# Side-chain replacements in a minibinder against CSKMT

The target was mitochondrial citrate synthase-lysine N-methyltransferase (CSKMT) from Lepidosauria.

Target sequence: TGLCGREGASPSLGAGLCVYVYSLMQSMDQRDTWDRFYAQREERSGHFDWFFGYETVSGILLPTLQGLPPGPARLLDVGCGTSALGLELYRNCPRPLHVSCVDFSPVAVERLRRLLQAAPPPRHPLSRLGCHVADATNLGGAFEGGSFHLVFDKGTCDSLLRCPRGPGRAGEMVAECLRMLRPGGTLFQFSDEDPDARVPFLERASGCCQAGGGSVTVREAGQIGGICYYVYMLGRRVPEAAGQGGGTEN

Starting binder sequence: GRSPEERERQRRENRKETAFLSKIAVSILRDDFRRRAPTLSPGDQERLLARLREEEVAVVETLTRIVQ

The two are predicted to dock like this:
Amino acid sequence: TGLCGREGASPSLGAGLCVYVYSLMQSMDQRDTWDRFYAQREERSGHFDWFFGYETVSGILLPTLQGLPPGPARLLDVGCGTSALGLELYRNCPRPLHVSCVDFSPVAVERLRRLLQAAPPPRHPLSRLGCHVADATNLGGAFEGGSFHLVFDKGTCDSLLRCPRGPGRAGEMVAECLRMLRPGGTLFQFSDEDPDARVPFLERASGCCQAGGGSVTVREAGQIGGICYYVYMLGRRVPEAAGQGGGTEN
Amino acid sequence: GRSPEERERQRRENRKETAFLSKIAVSILRDDFRRRAPTLSPGDQERLLARLREEEVAVVETLTRIVQ
Repeated sequence: TGLCGREGASPSLGAGLCVYVYSLMQSMDQRDTWDRFYAQREERSGHFDWFFGYETVSGILLPTLQGLPPGPARLLDVGCGTSALGLELYRNCPRPLHVSCVDFSPVAVERLRRLLQAAPPPRHPLSRLGCHVADATNLGGAFEGGSFHLVFDKGTCDSLLRCPRGPGRAGEMVAECLRMLRPGGTLFQFSDEDPDARVPFLERASGCCQAGGGSVTVREAGQIGGICYYVYMLGRRVPEAAGQGGGTEN
Repeated sequence: GRSPEERERQRRENRKETAFLSKIAVSILRDDFRRRAPTLSPGDQERLLARLREEEVAVVETLTRIVQ
């Protein structure tokens, strides 16, 4: 430990944890940081979910998934880590889901694959889940644009925005998420950041990409430790029909 | 000096950073409880939960000081 332990008292786990978390914030956009984070966790520790997990997210996502047209729904979890979220959606959704989980840490992805192999079969027999090593700011090598009904992000944009070197990459990630969506699809971004700060960021990132331009809507997702948490919903833009320009036609 | 509006903006940003770091730290603490609790008696689960709550408070206080 880098902290001074004093005679007659051990440093609290909380104090060492605070130093670790503060250091982590300084490099949350770096793959090596996350590789070390996941490698230090014991493989038998199972899933790790930032903030909150399946119960909160499922209450928001499952009704939306159930409202989609018949057939398999395609869902992308960007920056999945070793979260149980994609796996639990895959296991528990009553309609067929094709879930793709991506993280740029090979360690995280390998561990999630092992958790999948150990998991019970999905509720719907045609549901599938795949785990991929990919950078959320550039997903074209792994997926074709326009492929997903729903993209969700819990914590990845937050990590990038709070890192001194990461704000540009957070915007690139949002743009890439929008590009991955089918027309009419929705990005669900879970965050504790207040709407007065997050909505302008999302509108700016959306306005700078061809897939963007849709409105941002906000819903409270719940509270964790007394802190309100939100889901931000951002739709992929449907191109405006030609001829809407009004009376300047020749 | 900074204007009163700039100082208030900075305080709000510091509170947001502290809240984010606290949620990360609390997530790690609660994950530890989740992994350990099933191997414990109900009484030991209660004692671990009480310690977790105390550590969560201490973590928030410590991160507040670090962020300033």

All structures and binding outcomes described here were predicted by computation, and none was measured in an assay.

## 1. Variant V59R

When V59R was introduced into the starting binder, the first template, predicted binding weakened. V59, in the binder's second helix, had rested against target C18, while the arginine variant could not be placed reliably on the target. A long, charged side chain probably suited this small nonpolar contact poorly. The replacement was dropped.

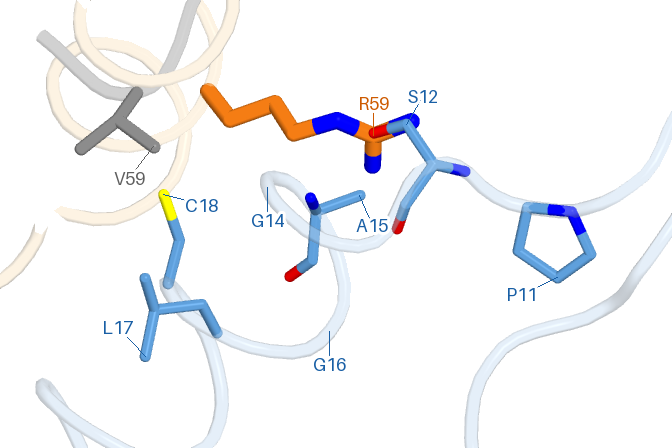
V59R laid onto the earlier design's pose near target A15, L17 and C18, with the old side chain gray, the new one orange and target residues blue. In every panel, a dashed line is a polar contact in that particular model; the description keeps to bonds found in a majority of the models.

## 2. Variant K23R

K23R improved predicted affinity for the target. In the binder's first helix, K23 had touched target F51, I227 and Y229 and formed a salt bridge with D192. Arginine retained only the F51 contact, and the pose shifted.

Binder R35 gained a contact with target E42, but binder I24 and I28 lost contacts with target M28 and F48, respectively, and binder S27 lost its hydrogen bond to the F51 backbone. These mixed changes did not readily explain the gain. The variant became the template.

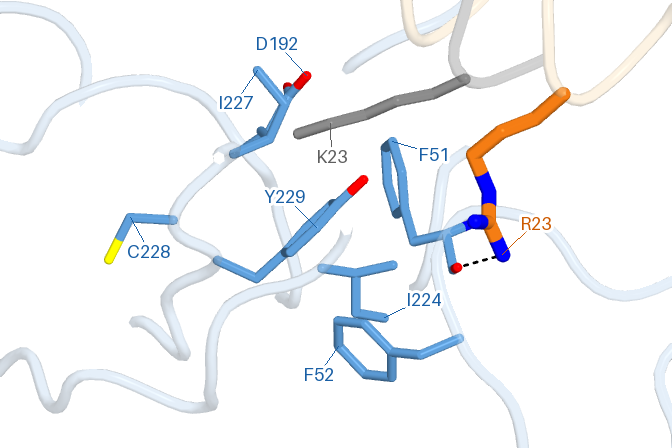
K23R with target residues including F51, D192, I227 and Y229.

## 3. Variant P38A

P38A probably left the binder holding the target less tightly. P38, late in the first helix, had made no steady target contact, and the alanine variant had no dependable pose. The contacts offered no explanation, and proline was retained.

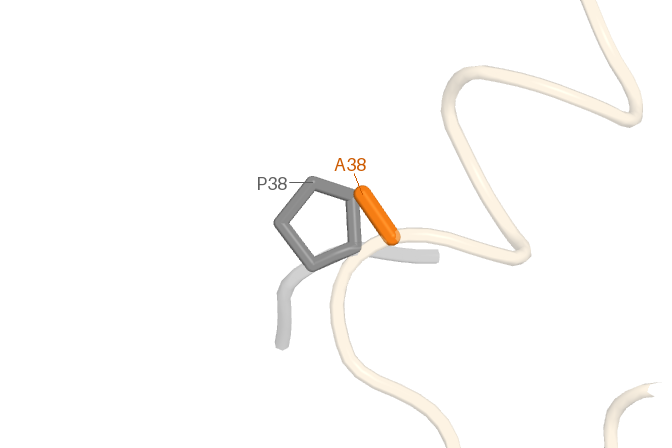
P38A, with no target residue near enough to draw.

## 4. Variant F20E

The F20E change hurt predicted binding severely. F20, in the first helix, had sat among target M25, M28, W50, F51 and R162. With glutamate, the binder's placement became uncertain. Although a carboxylate might have paired with R162, exchanging an aromatic ring for a charge in this largely hydrophobic pocket was probably too costly. The template was unchanged.

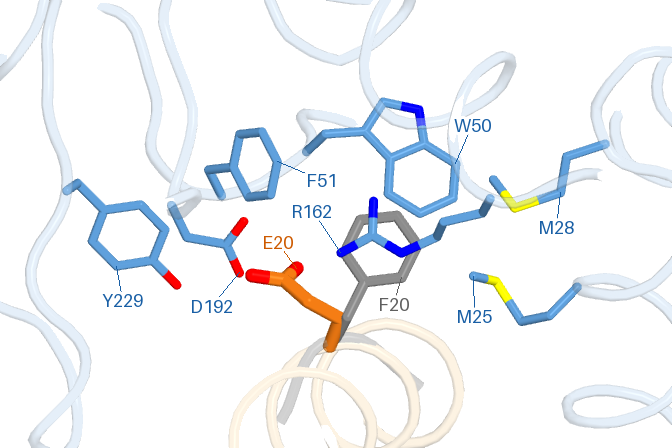
F20E laid onto the earlier design's pose, near target M25, M28, W50, F51 and R162.

## 5. Variant R30H

The R30H variant's engagement with the target likely intensified. Neither arginine nor histidine at this first-helix position touched the target steadily. However, the neighboring binder residue D31 gained contact with target E42, including a hydrogen bond to its backbone, so the benefit may have been indirect. R30H joined K23R in the template.

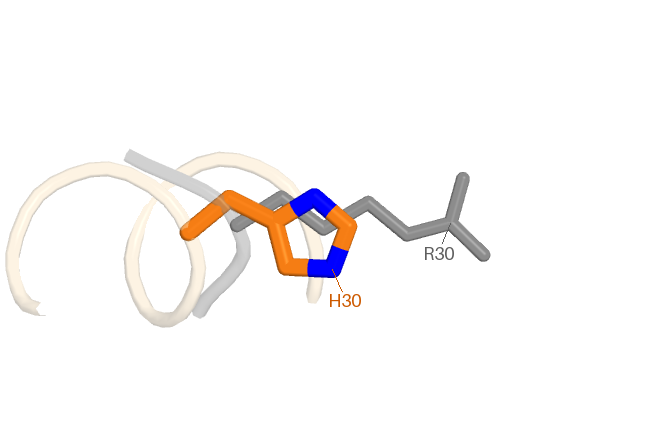
R30H, with no target residue within drawing range.

## 6. Variant F20L

Introducing F20L into the binder greatly decreased its predicted affinity. The phenylalanine had contacted target M28, W50, F51 and R162, whereas the leucine variant yielded no trustworthy pose. Since leucine is also nonpolar, hydrophobicity alone seemed insufficient. Together with F20E, this suggested that the pocket needed the size and flat face of an aromatic ring. F20 stayed.

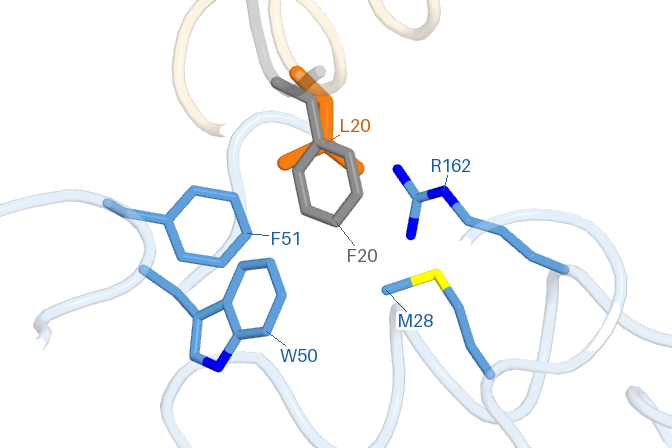
F20L beside target M28, W50, F51 and R162.

## 7. Variant L63I

When L63I was introduced into the template, predicted binding weakened. L63, in the second helix, had lain against target C18, but with isoleucine the binding arrangement was uncertain. The two side chains are equal in size, but isoleucine branches at the beta carbon, next to the backbone, which may have strained the helix or its packing. It was not adopted.

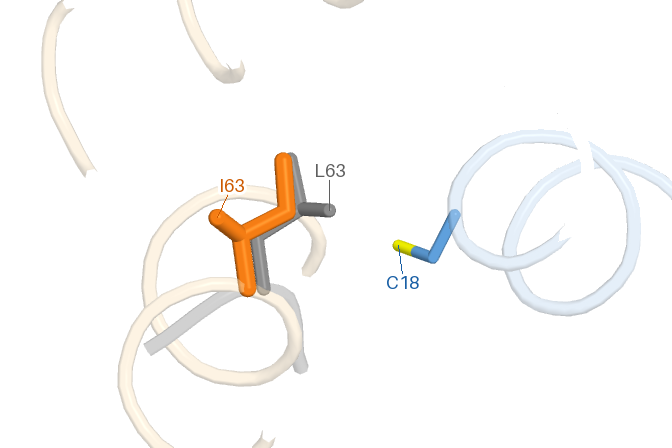
L63I next to target C18.

## 8. Variant L63A

L63A left predicted affinity about where it was. Alanine only grazed target C18, and the pose shifted. Binder E17 gained a salt bridge with target R162, while binder L21 and L29 reached target C18 and L13, respectively. Binder I24, I28 and R34 lost their respective contacts with target L24, Y20 and S45.

These changes may have offset each other. Bulk at position 63 appeared dispensable, and alanine, like leucine, is comfortable in a helix. The template kept leucine.

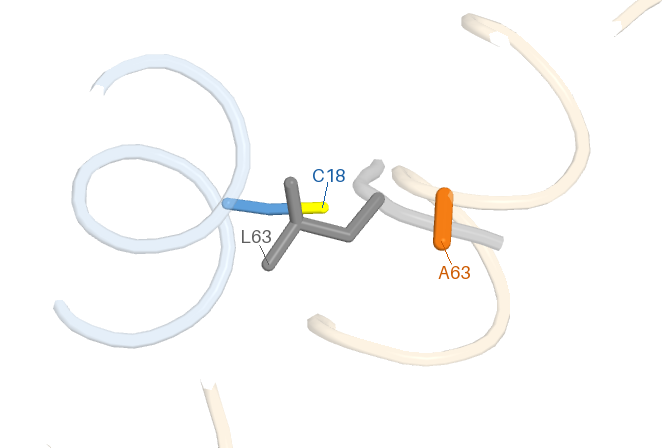
L63A next to target C18.

## 9. Variant L21A

L21A probably left the binder holding the target about as tightly. This first-helix leucine had touched target V21, Y22 and M25, of which alanine reached only M25. Binder I24 also lost contact with target L24.

Two electrostatic changes may have compensated: binder E17 formed a salt bridge with target R162, and binder R34 no longer sat near the like charge of target R41. The replacement was not carried forward.

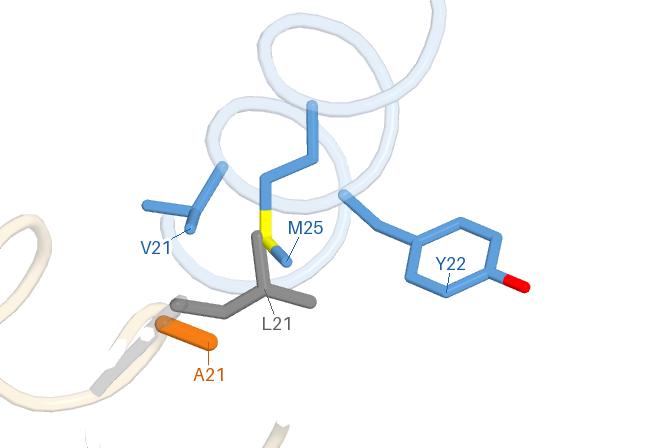
L21A facing target V21, Y22 and M25.

## 10. Variant R23K

The R23K change was roughly neutral for predicted binding. In this template, R23 hydrogen-bonded to target Y229. The restored lysine instead lay against target F48 and W50 and hydrogen-bonded to the D49 backbone. Both long, basic side chains could evidently find partners here, so arginine's earlier advantage seemed to depend on context. R23 remained.

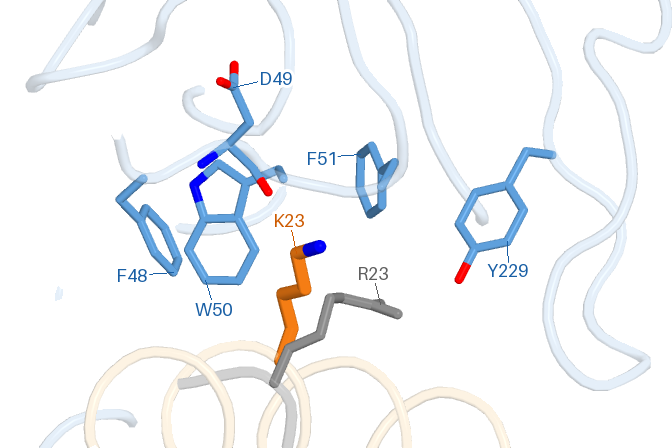
R23K with target F48, D49, W50, F51 and Y229.

## 11. Variant R15Q

The R15Q variant's engagement with the target likely remained steady. R15, in the first helix, had only brushed target I227, and glutamine made fuller contact with it. Neither this contact nor the loss of positive charge seemed to matter much, and the template stood.

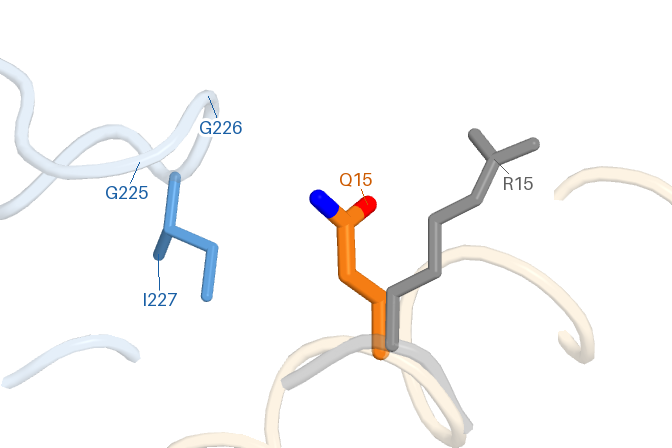
R15Q near target G225, G226 and I227.

## 12. Variant E17L

Introducing E17L into the binder increased its predicted affinity. Both glutamate and leucine at this first-helix position contacted target M25, so the partner stayed the same while the chemistry changed. Leucine probably matched the nonpolar methionine better and avoided partly burying a charge. E17L was added to the template.

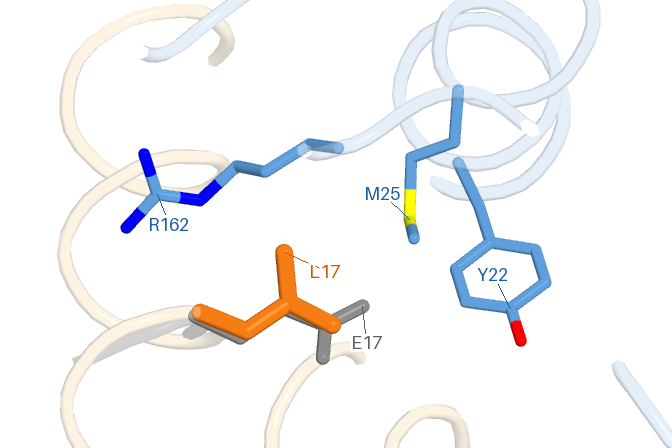
E17L with target Y22, M25 and R162.

## 13. Variant L63V

When L63V was introduced into the template, predicted binding weakened sharply. Valine touched target V21 in place of leucine's partner, C18. Binder I66 lost its contact with target Y22, although binder L29 gained one with target L13.

Smaller size was an unlikely cause, because alanine had been tolerated in the previous template. Valine shares isoleucine's beta branch, making that shape the more plausible problem. Leucine was kept.

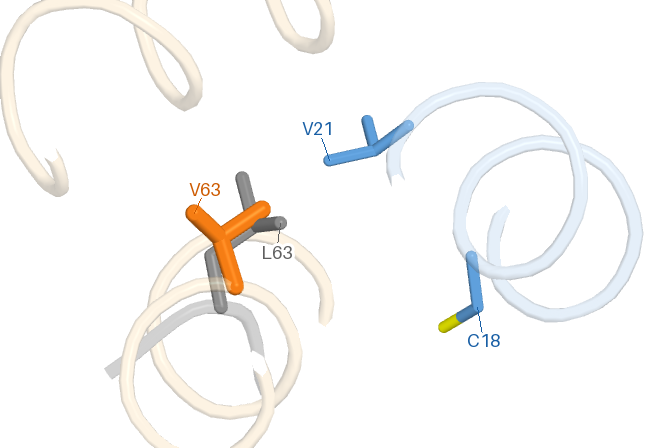
L63V with target C18 and V21.

## 14. Variant P38A

P38A, tested on the current template, left predicted affinity essentially as it was. Proline now grazed target R44, and alanine made no steady contact. The penalty seen in variant 3 did not recur, suggesting that it depended on the rest of the binder. The template was unchanged.

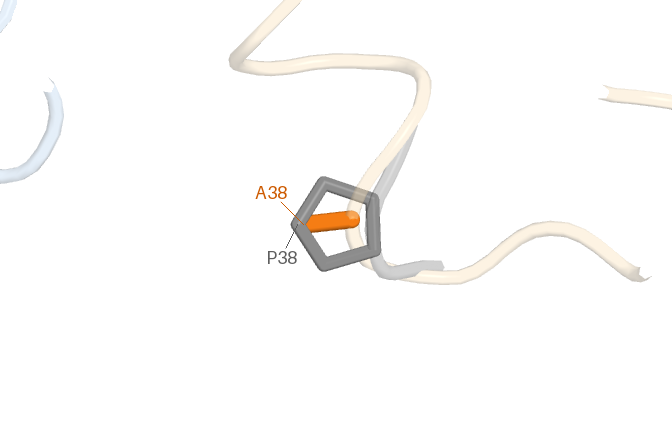
P38A with the old binder laid onto the new pose and no target residue close enough to draw.

## 15. Variant V26M/P38A/Q45R/E46A

V26M/P38A/Q45R/E46A probably left the binder holding the target more tightly. Binder positions 26 and 38 lay in the first helix, and 45 and 46 in the second. None of the new side chains touched the target steadily, and of the old ones only P38 had brushed target R44. Binder S27 lost a backbone hydrogen bond with target R41.

The contacts did not explain the gain, though altered helix stability or surface charge might have contributed. P38A alone had been neutral on this template, and no single replacement could be credited. All four were kept.

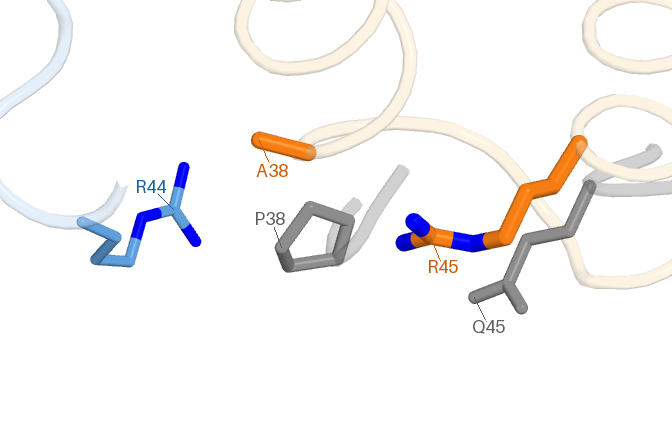
The P38A and Q45R replacements, with target R44.

## The resulting design

The best design overall carried E17L/K23R/V26M/R30H/P38A/Q45R/E46A. It was predicted to bind far better than the starting binder, with a confidently modelled interface.

Final binder sequence: GRSPEERERQRRENRKLTAFLSRIAMSILHDDFRRRAATLSPGDRARLLARLREEEVAVVETLTRIVQ

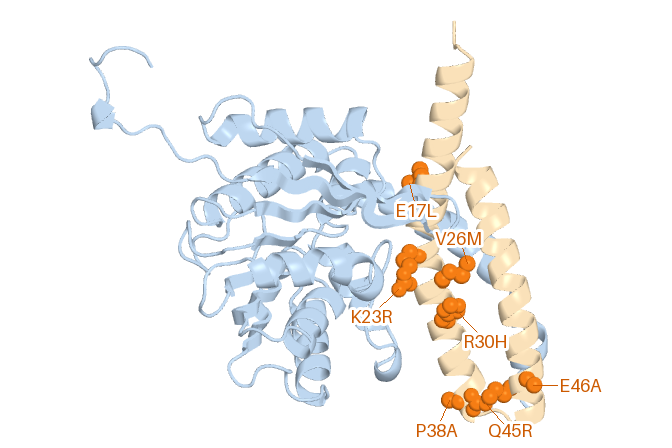
The whole final complex, with the target pale blue, the binder pale orange and side chains that differ from the start as orange spheres.

## What this target wanted

The predictions favored an aromatic anchor at binder position 20, where phenylalanine met target M28, W50, F51, D158, S159 and R162. Nonpolar residues extended this core, with binder L17 against target M25 and binder L21, I24, A25, I28 and L29 covering the target helix from L17 to M25. Position 21 tolerated alanine, and position 23 accommodated arginine or lysine.

On the second helix, binder V59, T62, L63, I66 and V67 covered target C18 and Y22. The predictions favored valine over arginine at 59, and leucine or alanine at 63.

Charged residues flanked the core, although these pairings were not tested directly. Binder R9 formed a salt bridge with target D196, and binder R12 and K16 with target D194. At the other end, binder D31 and R35 paired with target R41 and E42, respectively.

The replacements to avoid, according to the predictions, were those that removed the ring at position 20, put a long charged side chain at 59, or introduced a beta branch at 63.